Mutating a nanobody against 6-carboxy-5,6,7,8-tetrahydropterin synthase

A phenylalanine on a strand, offering both a backbone for hydrogen bonding and an aromatic ring for packing, stood out among the charged residues of this site on bacterial 6-carboxy-5,6,7,8-tetrahydropterin synthase. All structures were predicted, and the binding outcomes were computed from them rather than measured.

Target sequence: MYTVSKTFSFCYGHRLVGDHTKCRHLHGHTAKVTISLRQEKLDEKGMVVHFAKLKETIGKWIDDEIDHTMLLSENDPIKEMLAKSGERFLLLPFSPTAENLARYIFEKTKEFGFPVEQVELWESENAKAMYSI

Starting nanobody: EVQLVESGGGLVQAGGSLRLFCAASGFTVSNYLIAWLRQAPGKRREWVAMILRSGETLYADSVKDRFTISRDNAKNTVSLQMNSLKPEDTAIYFCAANKGRTVPRNDGYQHWGQGTQVTVSS

Modelled complex:
Amino acid sequence: MYTVSKTFSFCYGHRLVGDHTKCRHLHGHTAKVTISLRQEKLDEKGMVVHFAKLKETIGKWIDDEIDHTMLLSENDPIKEMLAKSGERFLLLPFSPTAENLARYIFEKTKEFGFPVEQVELWESENAKAMYSI
Amino acid sequence: EVQLVESGGGLVQAGGSLRLFCAASGFTVSNYLIAWLRQAPGKRREWVAMILRSGETLYADSVKDRFTISRDNAKNTVSLQMNSLKPEDTAIYFCAANKGRTVPRNDGYQHWGQGTQVTVSS
């Protein structure tokens, strides 16, 4: 089995509705996500995938949809204030935790047709969440 | 081909009512966020109301309790009922749509109608 990985950097804002810590307030992260692909056979060029293909698809999607974006649960009442202000935000059917974001990126990578094995999301230098098969 | 066509604009006296319609073709309105925005002469386009894919509605403070956005999935339309109209409601009203979970900036919607003029006389 062959495994390759690509890391992307981005930043986002969020809050965790109902949390009892400072995470209940809007705050942000500079994050890194590492996407690992696994495959039994290489293609005719000796690759699992060309890394440029990951950049052009899932990398671009991260840049377009998540990077510099406020991530909210679709039930978060602050969405009305953000809409009134004309801000851009993303409504998610789950709490925007690092764990759920890792899974979200995993599923999106799979939708692009890649043999994704694992997604690892670092919210900081010291904290990560991982979603894997 | 994706299209949005607004109708129902016109001239009305202050305190009156109008109903705007946005007819969609090439996509199903329930799969999109649909919004009304407006632009008065010499001013920036501003958000008025939106209906989320879930059916939840949100309103700008200036129109809250006076305007109602509704979605008719059978007719594939969105409407804006405008009551208690004021001269400051005078603008071109645009219907706009966005696929997916992102709520865009006011100028970042994927699809736009051509707009319909609403004029409120004093």
């Amino acid at each position: 089995m062959y495994t390759v990985s690509k890391t992307f950097s981005f930043c986002y804002g969020h809050r965790l509705v109902g949390d009892h810590t400072k995470c209940r307030h809007l705050h942000g992260h500079t994050a890194k996500v590492t996407i690992s692909l696994r495959q039994e056979k290489l293609d005719e060029k000796g690759m699992v995938v060309h890394f440029a293909k990951l950049k052009e698809t899932i990398g671009k999607w991260i840049d377009d949809e998540i990077d510099h974006t406020m991530l909210l649960s679709e039930n978060d009442p602050i969405k009305e204030m953000l809409a009134k202000s004309g801000e851009r935000f993303l409504l998610l059917p789950f709490s925007p935790t690092a764990e759920n974001l890792a899974r979200y990126i995993f599923e999106k990578t799979k939708e692009f047709g890649f043999p994704v094995e694992q997604v690892e999301l670092w919210e900081s230098e010291n904290a990560k969440a991982m979603y894997s098969i | 081909e994706v299209q949005l066509v607004e109708s129902g604009g016109g001239l009305v006296q202050a305190g009156g009512s109008l109903r705007l319609f946005c007819a969609a073709s090439g996509f199903t309105v329930s799969n999109y966020l649909i919004a009304w925005l407006r632009q008065a002469p010499g001013k920036r386009r501003e958000w008025v109301a939106m209906i989320l894919r879930s059916g939840e509605t949100l309103y700008a403070d200036s129109v809250k309790d006076r305007f109602t956005i509704s979605r008719d999935n059978a007719k594939n339309t969105v409407s804006l009922q405008m009551n208690s109209l004021k001269p400051e409601d005078t603008a071109i009203y645009f219907c706009a749509a966005n696929k997916g979970r992102t709520v865009p900036r006011n100028d970042g919607y994927q699809h736009w109608g051509q707009g319909t003029q609403v004029t409120v006389s004093s």

Residues were numbered sequentially along each chain, without an antibody numbering scheme. Initially, the nanobody's CDR3 loop lay along the target strand carrying Phe89 and Leu91, while CDR2 and the framework met the helix spanning Lys79 to Lys84.

Mutating valine 103 to tyrosine in CDR3 was computed to be unfavorable. Val103 had formed a backbone hydrogen bond with target Phe89 and rested against Phe89 and Leu91. With tyrosine, the nanobody could not be placed reliably, suggesting that the ring was too bulky for this position.

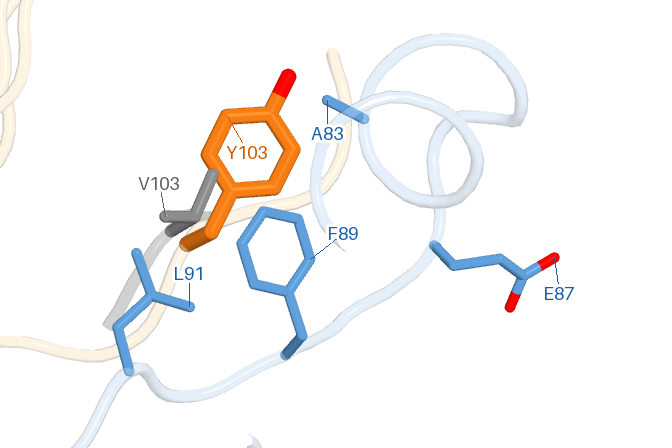
Valine 103 to tyrosine near target Phe89 and Leu91, with the old side chain gray, the new one orange and target residues blue. Dashes in these pictures mark polar contacts in a single prediction; the text goes by what most predictions agree on, which may be fewer bonds.

Combining leucine 58 to serine, arginine 101 to histidine and arginine 105 to histidine gave a large predicted loss. Leu58 in CDR2 had contacted target Glu80, while in CDR3, Arg101 had bonded to the backbone of target Leu91 and Arg105 had only grazed the site. No dependable complex emerged, and the loss could not be assigned to any one mutation.

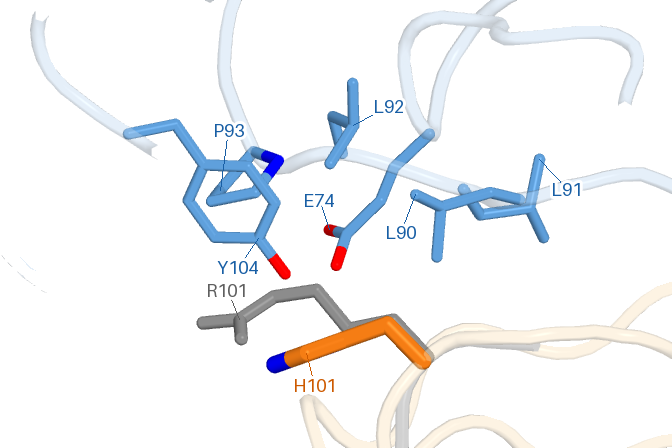
Arginine 101 to histidine near target Glu74, Leu91 and Pro93.

A CDR3 variant with valine 103 to tyrosine, proline 104 to leucine and asparagine 106 to glycine was predicted to bind more weakly. Pro104 and Asn106 had made only marginal contact with the target loop from Gly86 to Arg88. The binding position was again uncertain, so changing these neighbors did not rescue the tyrosine.

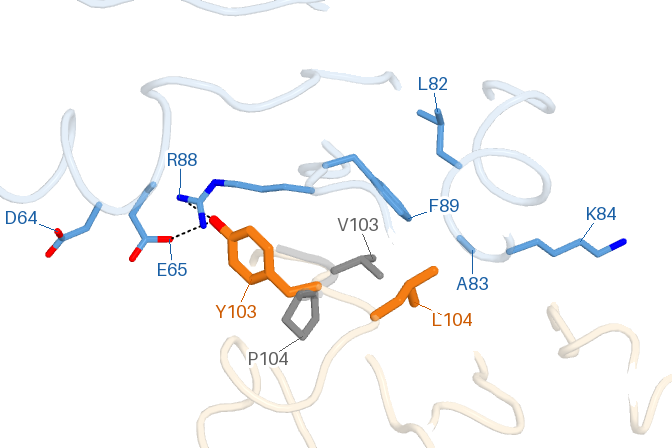
Valine 103 to tyrosine and proline 104 to leucine near target Ala83, Arg88 and Phe89.

Leucine 52 to glutamate, valine 103 to phenylalanine and asparagine 106 to leucine together produced a predicted loss. Leu52 in CDR2 had leaned on target Lys79 and Leu91. A charge beside that leucine or a ring at position 103 could have been responsible, but there was no trustworthy model to inspect.

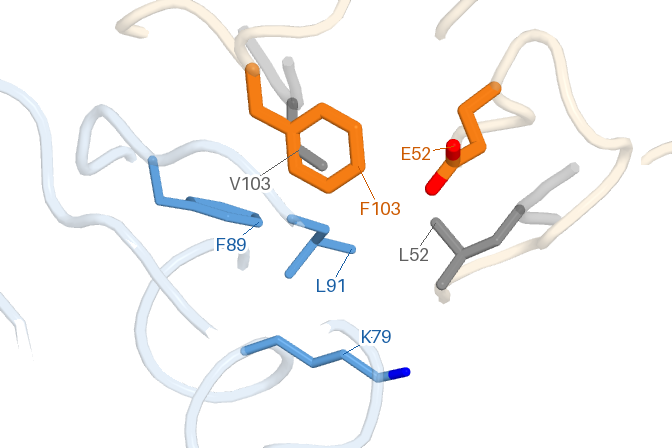
Valine 103 to phenylalanine and leucine 52 to glutamate near target Lys79, Phe89 and Leu91.

Changing glutamate 56 to isoleucine in CDR2 was computed to be favorable. A salt bridge with target Lys79 gave way to packing against Glu74 and Leu91, suggesting that a nonpolar side chain suited this patch. Elsewhere, binder Leu58 reached target Phe89, and the backbones of binder Arg101 and Thr102 bonded to target Glu65, although framework Asp61 lost its salt bridge with target Lys84. Ile56 was carried forward.

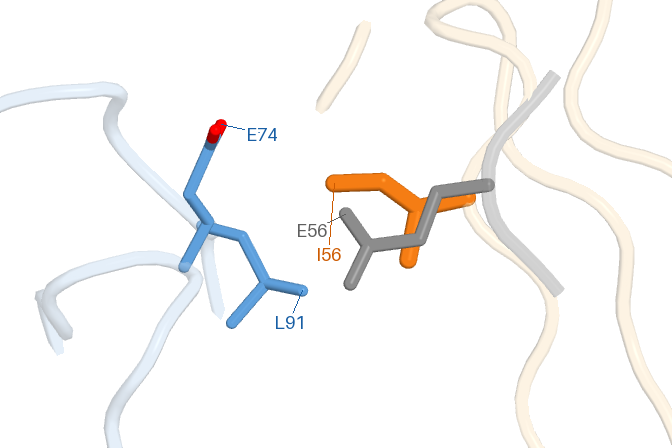
Glutamate 56 to isoleucine beside target Glu74 and Leu91, with the old binder superimposed on the new pose.

Tyrosine 59 to arginine left predicted binding essentially unchanged. Either side chain at this CDR2 position merely brushed target Glu80, so the added positive charge found no salt bridge. Tyr59 stayed.

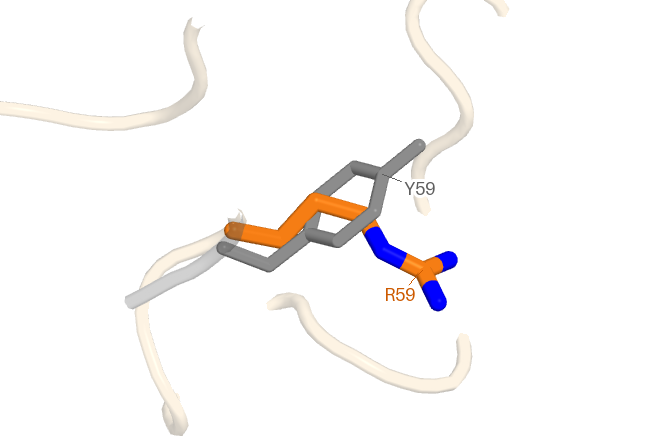
Tyrosine 59 to arginine, with no target residue near enough to draw.

The CDR3 combination of glycine 100 to arginine, asparagine 106 to isoleucine and glycine 108 to glutamate was computed to be neutral and was not kept. Arg100 formed salt bridges with target Asp64 and Glu65 but also approached target Lys60, whose like charge may have offset the attraction. Ile106 added a backbone hydrogen bond with target Gly86, while Glu108 scarcely reached target Arg88.

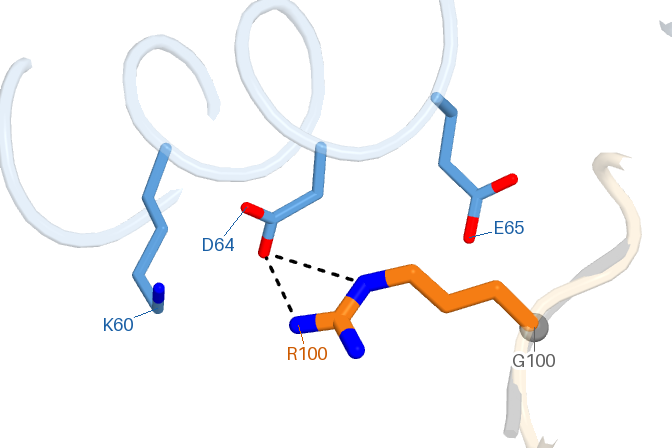
Glycine 100 to arginine among target Lys60, Asp64 and Glu65.

Asparagine 106 to isoleucine alone brought a predicted gain. The residue still lay against target Gly86 and now also bonded to it, backbone to backbone. Because the isoleucine side chain cannot form hydrogen bonds, it probably helped by influencing the loop's shape. Ile106 joined Ile56 in the best design so far.

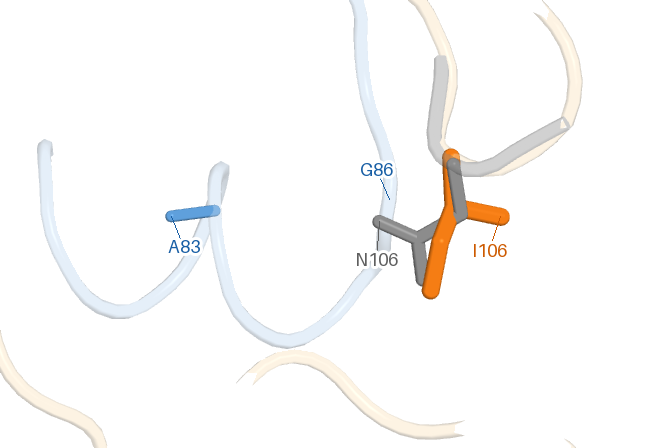
Asparagine 106 to isoleucine near target Ala83 and Gly86.

With asparagine 98 to tyrosine, arginine 101 to tyrosine and glycine 108 to glutamate, the nanobody was predicted to bind more tightly. CDR3 positions 98 and 108, previously without stable contacts, both engaged target Arg88, Tyr98 through a hydrogen bond and Glu108 through a salt bridge. Binder Arg105 also settled against Arg88, and Tyr101 preserved the backbone bond to target Glu65, although Ile106 lost its packing against target Gly86. Surrounding Arg88 plausibly explained the gain, but no mutation was isolated. All three were carried forward.

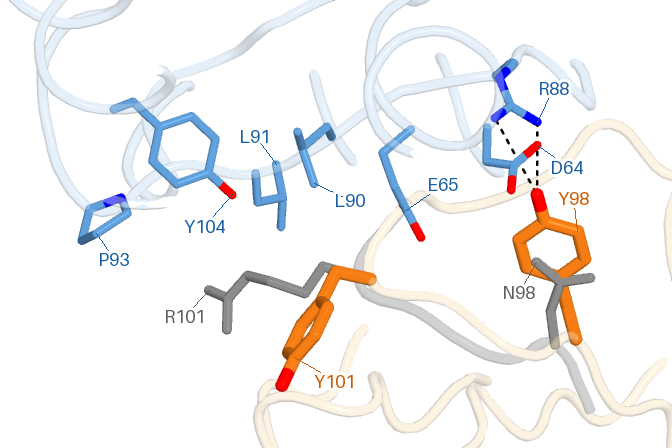
Arginine 101 to tyrosine and asparagine 98 to tyrosine near target Glu65, Arg88 and Leu90.

Valine 103 to methionine was computed to be strongly unfavorable. Valine had combined backbone pairing with close packing at target Phe89, whereas methionine yielded no credible placement. Hydrophobicity alone was apparently insufficient, and the short, branched shape of valine seemed to matter.

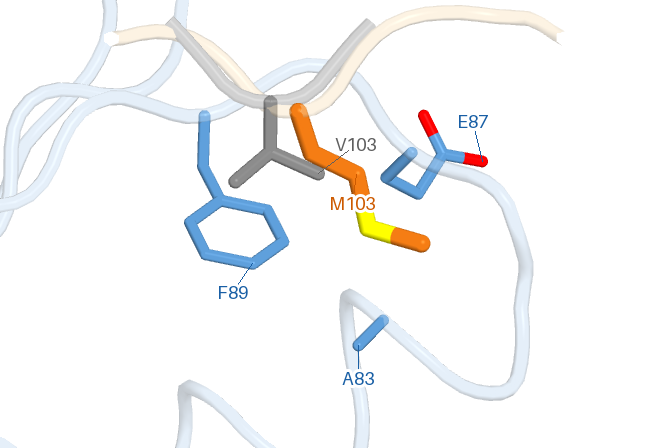
Valine 103 to methionine near target Ala83, Glu87 and Phe89.

Mutating glycine 100 to asparagine made no appreciable difference to predicted binding. Where glycine had hardly met target Glu65, asparagine packed against it and bonded to the backbone of target Asp64. The cost of removing water from the amide may have cancelled the benefit. Gly100 was retained.

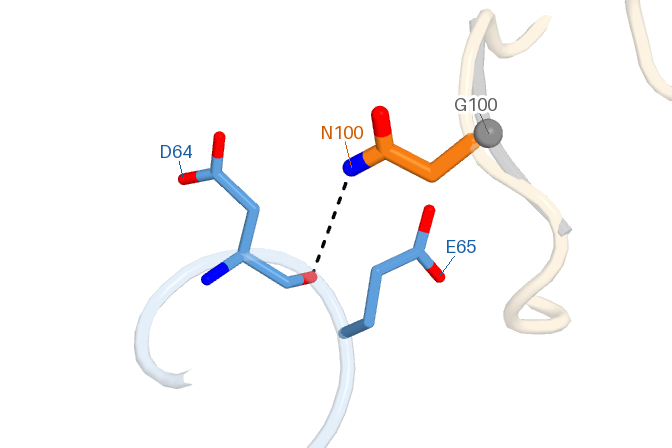
Glycine 100 to asparagine beside target Asp64 and Glu65.

Tyrosine 101 to tryptophan, arginine 105 to asparagine and glutamate 108 to aspartate amounted to a predicted loss. Trp101 kept the backbone bond to target Glu65, and position 105 exchanged packing against target Arg88 for a hydrogen bond to the target's Gly86 backbone. The salt bridge from position 108 to Arg88 disappeared, probably because aspartate is one carbon shorter than glutamate. Reduced contact with Arg88 was a likely cause, though the mutations were not separated.

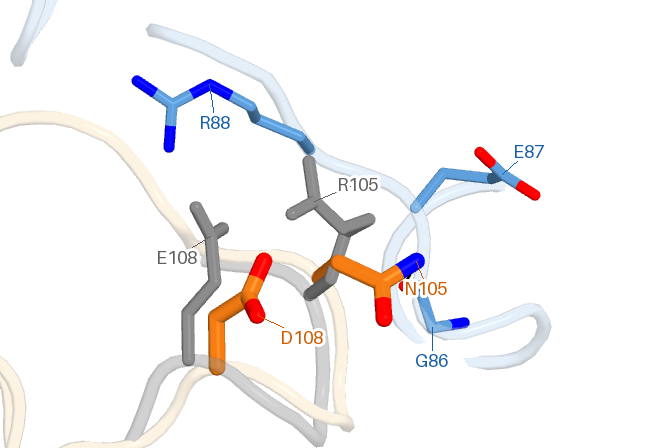
Arginine 105 to asparagine and glutamate 108 to aspartate near target Gly86, Glu87 and Arg88.

A variant carrying tyrosine 98 to asparagine, threonine 102 to valine and proline 104 to alanine was predicted to bind much more weakly. Valine resembles threonine but lacks its hydroxyl, and it preserved the packing against target Glu65, Arg88 and Leu90 while losing the hydrogen bonds to Glu65. Binder Tyr101 also lost its bond to Glu65, position 98 let go of Arg88, and position 104 remained peripheral. The combined loss of polar contacts offered the simplest explanation.

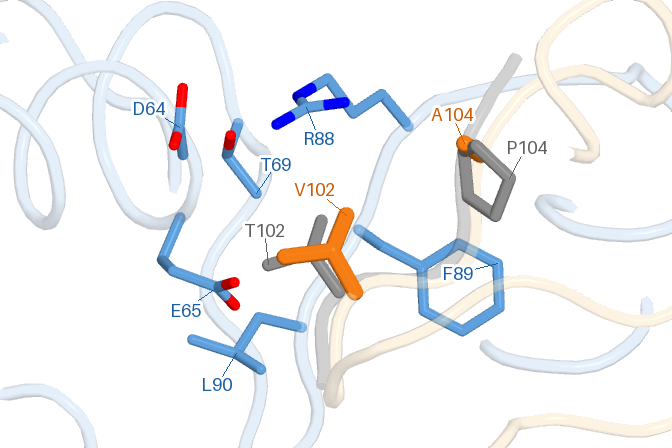
Threonine 102 to valine and proline 104 to alanine near target Glu65, Arg88 and Leu90.

Valine 103 to tyrosine, repeated on the best design so far, gave a large predicted loss. The arrangement that paired Val103 with target Phe89 was replaced by an uncertain one. The contacts acquired elsewhere evidently did not compensate for a ring here.

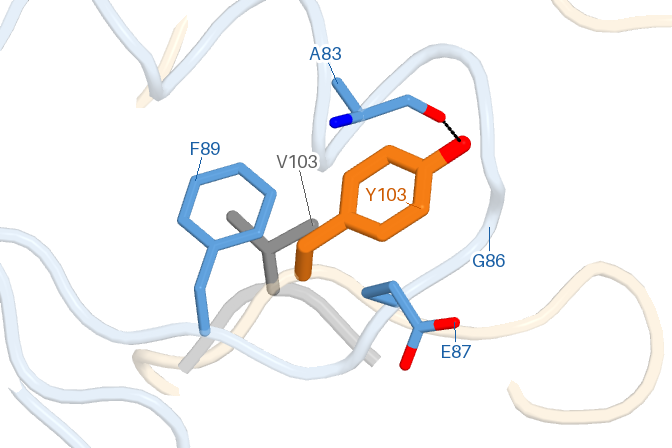
Valine 103 to tyrosine near target Ala83, Gly86, Glu87 and Phe89.

In CDR2, methionine 50 to glutamate was computed to be highly unfavorable. Methionine had only skimmed target Ala83, and glutamate made similarly faint contact with Ala83 and Phe89. These contacts did not explain the size of the loss, though a partly buried charge beside nonpolar residues might have been costly.

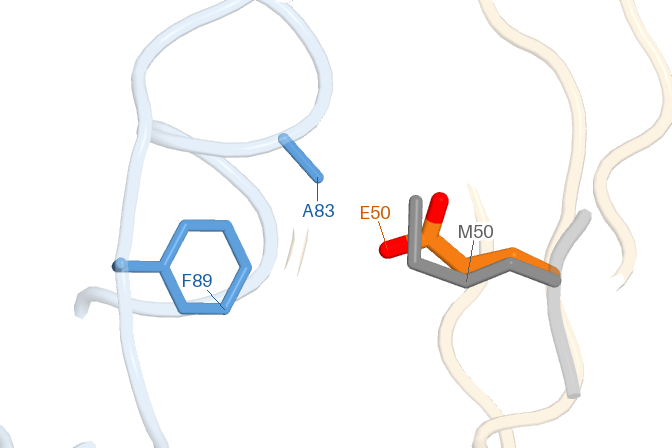
Methionine 50 to glutamate near target Ala83 and Phe89.

Together, isoleucine 56 to leucine, valine 103 to phenylalanine and proline 104 to tyrosine caused a large predicted loss. No reliable complex showed what became of the packing against target Glu74, Leu91 and Phe89. The result matched every other enlargement of Val103, although the accompanying mutations may have contributed.

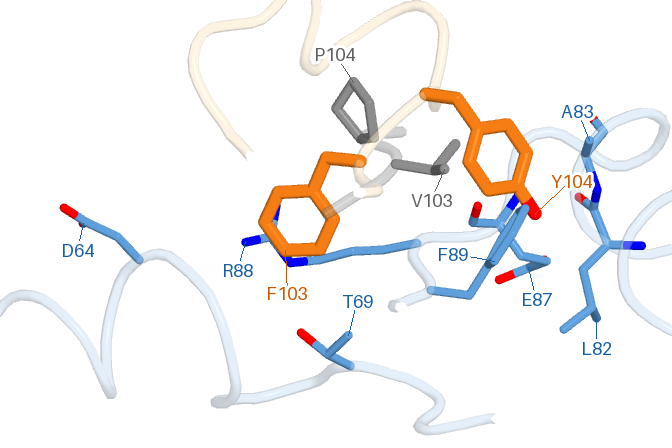
Valine 103 to phenylalanine and proline 104 to tyrosine near target Ala83, Arg88 and Phe89, with the variant superimposed on the earlier design's pose.

After mutation of threonine 102 to tyrosine, the nanobody was predicted to bind far more weakly. Tyrosine still lay against target Arg88 and Leu90 and even hydrogen bonded to Arg88, but it gave up threonine's bonds to target Glu65. Binder Tyr98 and Arg105 also lost their hold on Arg88, suggesting that the large ring disturbed its neighbors.

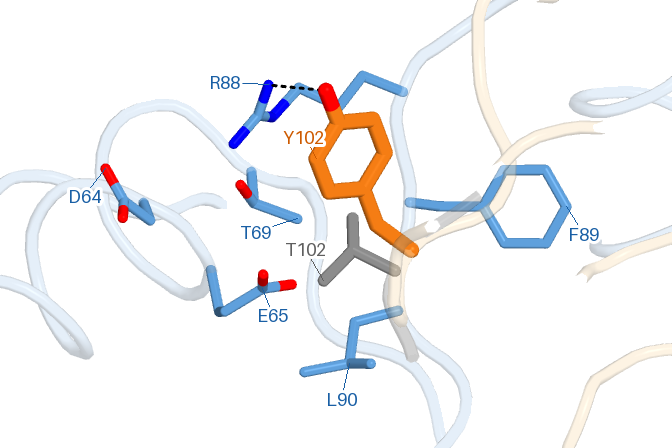
Threonine 102 to tyrosine near target Glu65, Arg88 and Leu90.

The best design overall carried glutamate 56 to isoleucine, asparagine 98 to tyrosine, arginine 101 to tyrosine, asparagine 106 to isoleucine and glycine 108 to glutamate. Its interface was modelled with confidence, and it was predicted to bind far more tightly than the starting nanobody.

Final nanobody: EVQLVESGGGLVQAGGSLRLFCAASGFTVSNYLIAWLRQAPGKRREWVAMILRSGITLYADSVKDRFTISRDNAKNTVSLQMNSLKPEDTAIYFCAAYKGYTVPRIDEYQHWGQGTQVTVSS

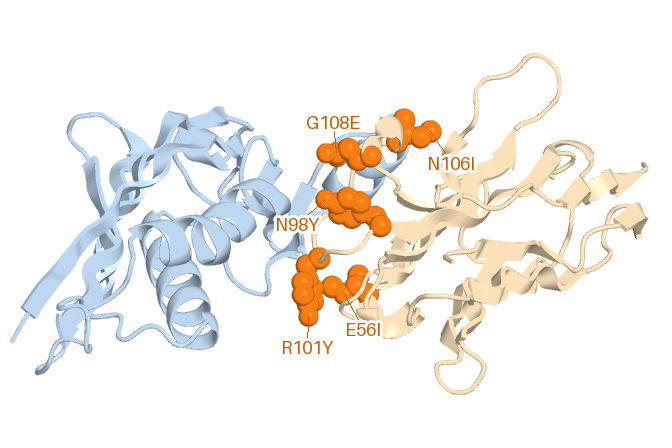
The final complex, with the target pale blue, the binder pale orange and side chains that differ from the start as orange spheres.

The predictions favored a binder with compact residues at the center of CDR3: valine at 103 to pair with target Phe89, and threonine at 102 to hydrogen bond with target Glu65. Around these, they favored isoleucine at 106 and partners able to reach target Arg88, as in the set containing Tyr98, Arg105 and Glu108. Nonpolar side chains carried the rest, with Leu52 and Ile56 against target Leu91, Leu58 against target Phe89, and framework Trp47 against target Ala83 and Lys84. Extra polar contacts from position 100 brought no evident benefit. The predictions argued against larger side chains at 103, an aromatic ring at 102 and a negative charge at 50.